Designing a minibinder for a FliN-like domain

The surface our binder covers joins a helix and its trailing loop, a stretch of strands, and a helix near the C-terminus. It belongs to the flagellar motor switch protein FliN-like C-terminal domain-containing protein from a Poribacteria bacterium. All structures and binding effects here are computed, not measured.

Our target: MEENVVNEDIADDGAAAAEQANMDILLDVPLVVHVQVGQTRMPLREVLKLGPGSILRLNKNEGDGVELYINGRLIANGQIIQTPEGNIGVEVTSIVTRAERLRSVT

Our starting binder, 65 residues long: SVYIPEENQRAFARLRSIFYDLVRQGSYDLAKELLEIMEEFFGAAPEFRREIERLYRELEEEINQ

Co-folded model of the target and the binder:
């Protein structure tokens, strides 16, 4: 009687531990996020003229925001920001995609 | 055509491996949730979409015996 209860508790703990380990590995898989600040269309003759100092006019104003993509799918909108250290970053302003949350939370 | 960075291609392979681990462990609900995440972030690329569809069929077979 006692051994059966202990074995079931150990087996339950082992299955839960394995599931949590897989969840942690899954959640830590890195993905590259692409930030698109804008785009423009240009005839080939103008592309061949590009050089240092060229200015390309985009279809956006400085405050219009940027789009965040993973693998060609729009996932969020954002704004370019400056960190206190002078680096650039993106503040997410809205989420476009919604994946169902895994059971790693409680 | 959809550009998929090499790192994200490697991420797909890792997620697929985790999917098989979940199936072996009988964690079918999590395996399905993982496939939904994979479809959301990789499904725009046809080759990955086809692979994800295959994985859905394998999961369904495993659940139904």
């Amino acid at each position: 009687m006692e051994e059966n209860v202990v074995n079931e508790d150990i087996a339950d703990d082992g299955a839960a531990a394995a599931e949590q380990a897989n969840m942690d590995i899954l959640l830590d898989v890195p993905l590259v996020v692409h930030v698109q600040v804008g785009q423009t269309r240009m005839p080939l003759r103008e592309v061949l003229k590009l050089g240092p100092g060229s200015i390309l006019r985009l279809n956006k104003n400085e405050g219009d925001g940027v789009e965040l993509y993973i693998n060609g799918r729009l996932i969020a909108n954002g704004q370019i920001i400056q960190t206190p250290e002078g680096n650039i970053g993106v503040e997410v302003t809205s989420i476009v995609t919604r994946a169902e949350r895994l059971r790693s939370v409680t | 055509s959809v550009y998929i960075p090499e790192e994200n291609q490697r991420a797909f392979a890792r997620l697929r491996s985790i999917f098989y681990d979940l199936v072996r462990q009988g964690s079918y609900d999590l395996a399905k949730e993982l496939l939904e995440i994979m479809e959301e972030f990789f499904g725009a690329a046809p080759e990955f979409r086809r692979e994800i569809e295959r994985l859905y069929r394998e999961l369904e077979e495993e659940i139904n015996q």

Each design modifies the best so far, which we call the incumbent.

Design 1. Mutant I4R; predicted target binding is diminished. The binder's loop residue Ile4 rests against target Asn71. With arginine there is no reliable placement of the binder, so we can only infer that a long, charged side chain suits this spot less well.

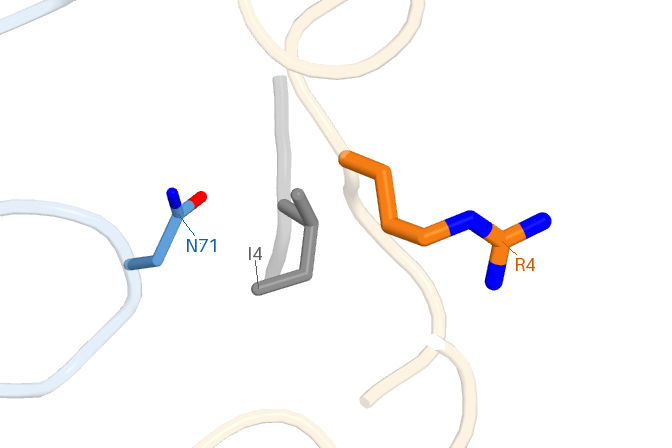
I4R beside target Asn71, with the old side chain gray, the new one orange and target residues blue. These views use one predicted model apiece and draw its polar contacts as dashes; the text counts only contacts that most of the models share.

Design 2. Incorporating L15I/E40W is predicted to boost affinity. In the binder's first helix, Ile15 keeps target Val29 and adds Leu26. In its second helix, Trp40 gives up glutamate's hydrogen bonds to target Thr97, Arg98 and Ala99, but gains packing against Arg73 and Val96. Added nonpolar contact plausibly repays that loss, though we cannot divide the credit. Both changes carry forward.

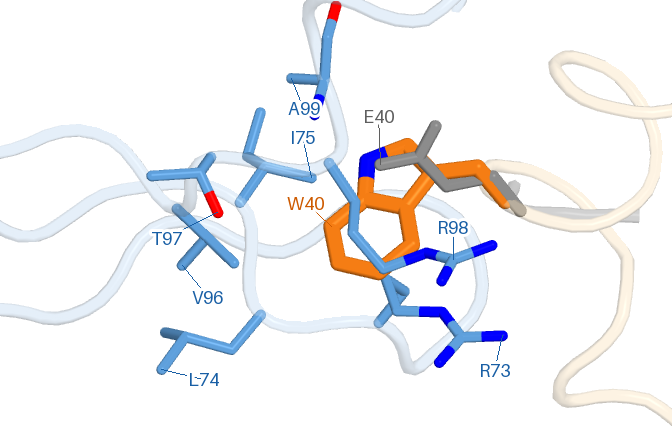
E40W among target Arg73, Val96, Thr97, Arg98 and Ala99.

Design 3. Two tyrosines, N8Y/F41Y, greatly weaken modelled binding. The binder's Asn8, in the first helix, nestles against target Leu31 and hydrogen-bonds to Asn71 and the Val32 backbone. Its Phe41, in the second, meets target Ile70. The variant has no dependable pose; either larger side chain might crowd this region.

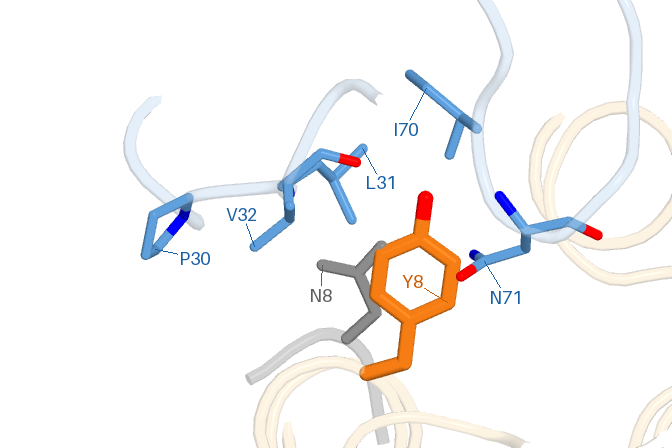
N8Y laid onto the incumbent's pose, near target Leu31, Val32 and Asn71.

Design 4. With I15L/W40N, computed binding is diminished. Leu15 loses target Leu26 again. Asn40 keeps the backbone hydrogen bond to target Arg73 but packs only against Thr97, where tryptophan spanned Arg73, Val96, Arg98 and Ala99. Reduced packing at either position could explain the decline.

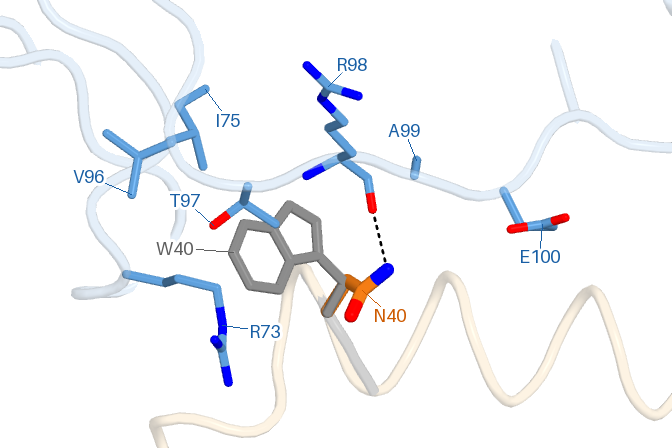
W40N with target Arg73, Val96, Thr97 and Arg98.

Design 5. Incorporating E7W/N8L/I18M is expected to reduce affinity sharply. Along the first helix, Glu7 and Asn8 contact target Val32, while Ile18 lies against target Asn22, Ile25 and Leu26. No trustworthy complex emerges. Leucine cannot supply asparagine's side-chain hydrogen bonds, but any of these changes may contribute.

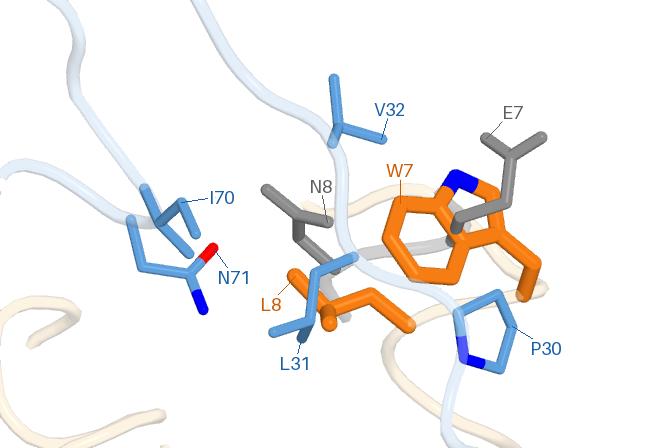
N8L and E7W near target Leu31, Val32 and Asn71.

Design 6. In the second helix, L30F/F41W weakens predicted binding. Phe30 keeps target Glu19 and adds Met23 and Arg103; Trp41 adds target Ile75 and a hydrogen bond to Glu100. Meanwhile, the binder's Trp40 loses target Val96. The contacts, mostly gains, do not readily explain the result.

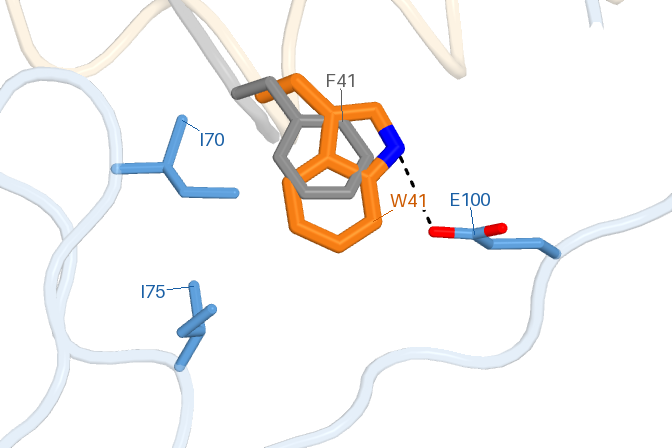
F41W with target Ile70, Ile75 and Glu100.

Design 7. Mutant A44L; predicted target binding is enhanced. In the loop after the second helix, Ala44 only grazes target Asn71, Gly72 and Arg73. Leucine settles against Gly72 and Arg73, and its longer reach probably buries more surface, although binder Phe42 loses target Leu31. Leu44 joins the incumbent.

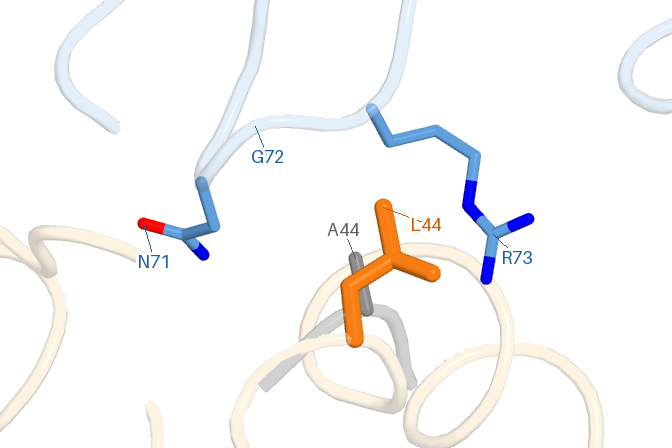
A44L beside target Asn71, Gly72 and Arg73.

Design 8. Incorporating E7S/N8D/F41I greatly reduces computed affinity, leaving the binder's position uncertain. Serine shortens a side chain that touched target Val32, aspartate removes the hydrogen-bond donor facing that residue's backbone, and isoleucine removes the ring against target Ile70. Each is a plausible cost.

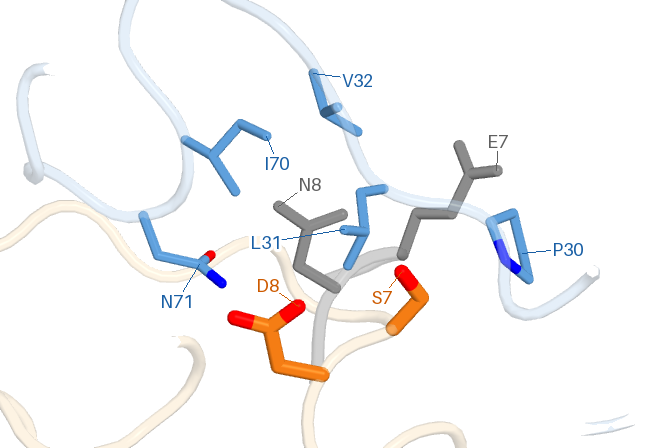
N8D and E7S near target Leu31, Val32 and Asn71.

Design 9. Spread over both helices, D21P/L30V/W40F leaves predicted binding about as it is. Pro21, like aspartate, merely brushes target Asn22, and Val30 adds target Met23. Phe40 retains most of tryptophan's partners, exchanging target Val96 for Leu102, which suggests that another aromatic ring can serve here. The incumbent stays.

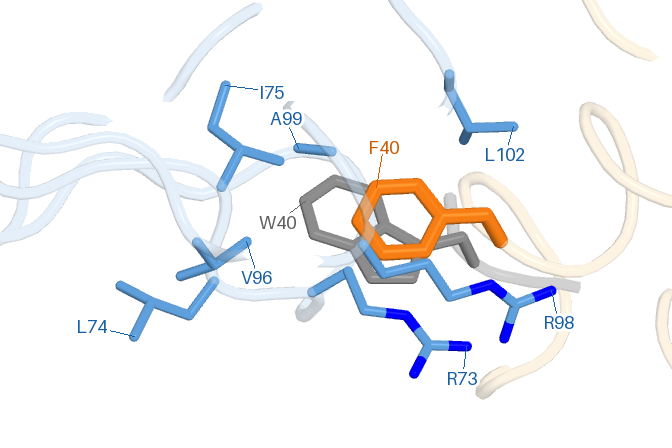
W40F among target Arg73, Ile75, Val96, Arg98 and Leu102.

Design 10. With W40E/L44F, modelled binding is greatly diminished. The binder's Trp40 and Leu44 both lean on target Arg73, and Trp40 also covers nonpolar Ile75 and Val96. With no reliable pose to inspect, we may suspect the missing ring at 40, the extra bulk at 44, or both.

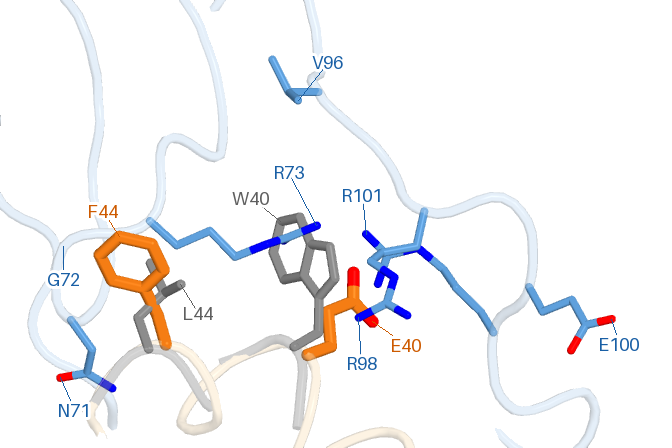
W40E and L44F near target Gly72, Arg73, Val96 and Arg98.

Design 11. Incorporating I18V/E39D/L44I is predicted to reduce affinity steeply. Valine trims the side chain facing target Ile25 and Leu26, and isoleucine moves the branch point facing target Gly72 and Arg73. Binder Glu39 hardly reaches the target to begin with. The variant cannot be placed with confidence, hinting that exact shape matters even among similar residues.

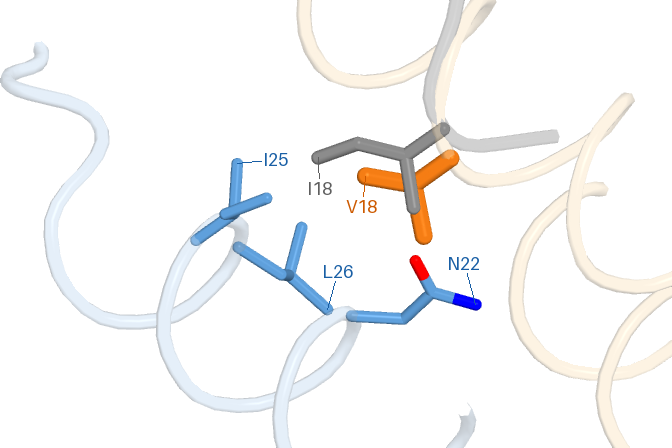
I18V with target Asn22, Ile25 and Leu26.

Design 12. In the first helix, R14T leaves computed binding essentially unchanged. Arg14 skims target Val29 and Pro30; threonine packs against Val29, while binder Leu22 loses target Asn22. This looks like a tolerant edge position, and we keep the incumbent.

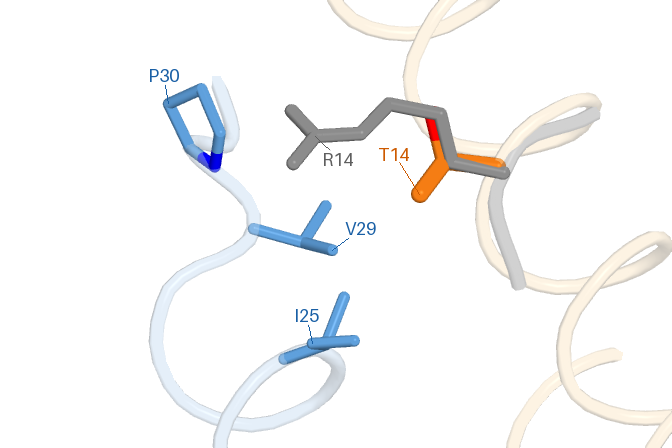
R14T near target Ile25, Val29 and Pro30.

Design 13. Mutant P5S/W40E; predicted target binding is greatly diminished, with no convincing pose. The binder's Pro5 lies against target Val32 and His34, and serine may loosen its loop. Glutamate again removes the ring at 40. Yet the starting binder forms an interface with Glu40, so we cannot simply blame that residue.

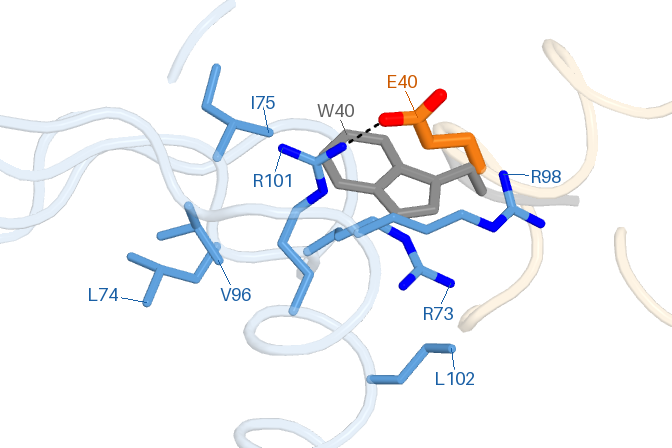
W40E among target Arg73, Ile75, Val96 and Arg98.

Design 14. Incorporating N8T/I37Q/L44A is expected to reduce affinity severely. Threonine may not reach Asn8's hydrogen-bond partners, glutamine puts a polar group where Ile37 met target Leu102, and alanine shortens the side chain against target Gly72 and Arg73. These remain possibilities, since the variant's placement is unresolved.

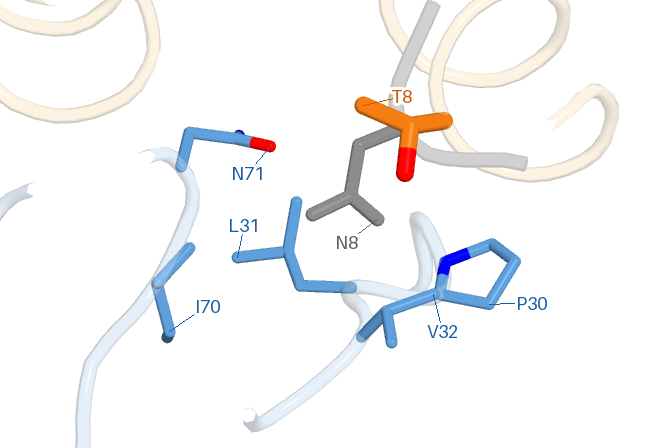
N8T near target Leu31, Val32 and Asn71.

Design 15. Around the turn between the helices, D21N/Q25I/L30K strengthens predicted binding. Asn21 now hydrogen-bonds to target Asn22, a role Gln25 held, while the binder's new Ile25 packs against target Ala18 and Glu19. Lys30 contacts target Glu19 and adds Met23. Removing an acid and adding a base near Glu19 may also help. All three changes enter the incumbent, their separate effects unknown.

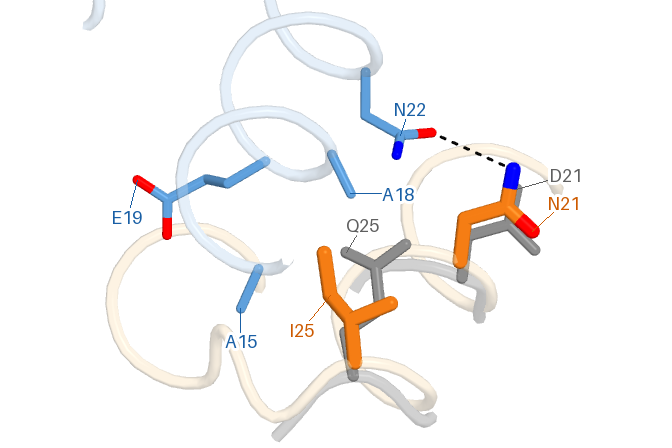
Q25I and D21N with target Ala15, Ala18, Glu19 and Asn22.

Design 16. With K30P, computed binding is diminished. Proline still touches target Glu19, but both it and binder Leu22 lose target Met23. Shorter reach, lost charge or a constrained helix backbone could be responsible.

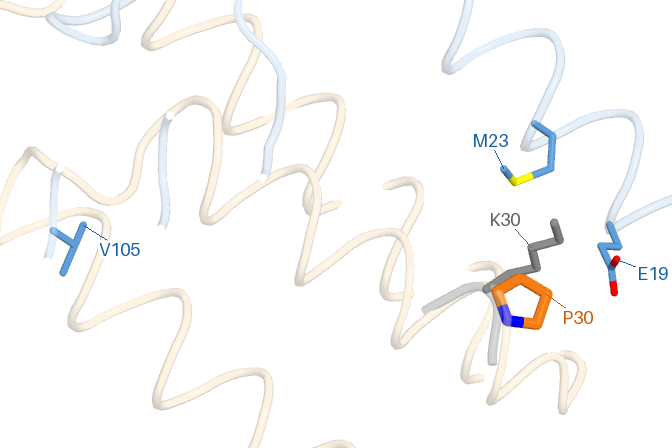
K30P near target Glu19, Met23 and Val105.

Design 17. Incorporating I18N is predicted to reduce affinity greatly. Asn18 keeps target Asn22 and Leu26, even adding a backbone hydrogen bond to Asn22, but loses target Ile25. A polar amide probably pays too much for shedding water against this nonpolar patch.

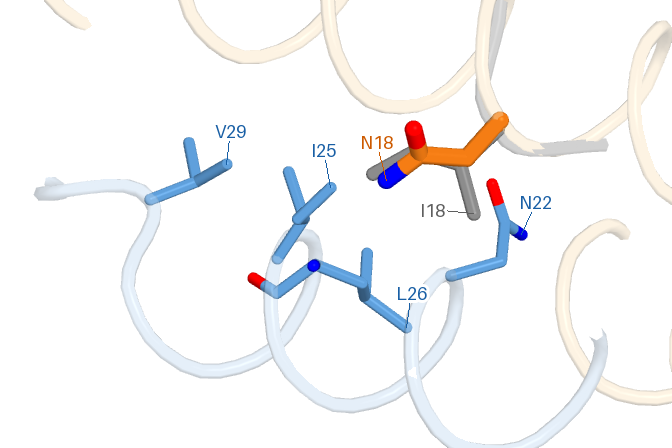
I18N with target Asn22, Ile25, Leu26 and Val29.

The best overall is design 15, carrying L15I/D21N/Q25I/L30K/E40W/A44L. It is predicted to bind far better than the start, with a confidently modelled interface.

Its sequence: SVYIPEENQRAFARIRSIFYNLVRIGSYDKAKELLEIMEWFFGLAPEFRREIERLYRELEEEINQ

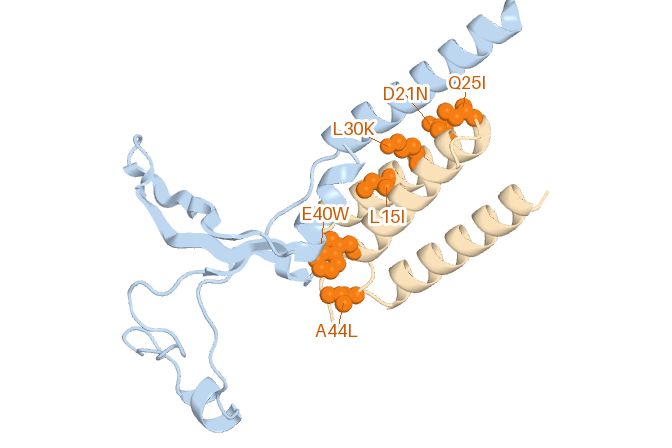
The final complex, with the target pale blue, the binder pale orange and side chains that differ from the start as orange spheres.

So what does this target want? The predictions favor branched nonpolar side chains, Ile15 and Ile18, over target Ile25, Leu26 and Val29. They favor an aromatic ring at binder position 40, between target Arg73 and the C-terminal helix, and leucine at 44 against Gly72 and Arg73. Facing target Ala18 through Met23, they favor Asn21, Ile25 and Lys30 as a set, combining a hydrogen bond, packing and complementary charge.

They also favor keeping the binder's Ile4, Asn8 and Phe41 around target Asn71. Every design replacing Asn8 fares far worse, though always alongside other changes. What they disfavor most directly is asparagine at 18, arginine at 4 and proline at 30.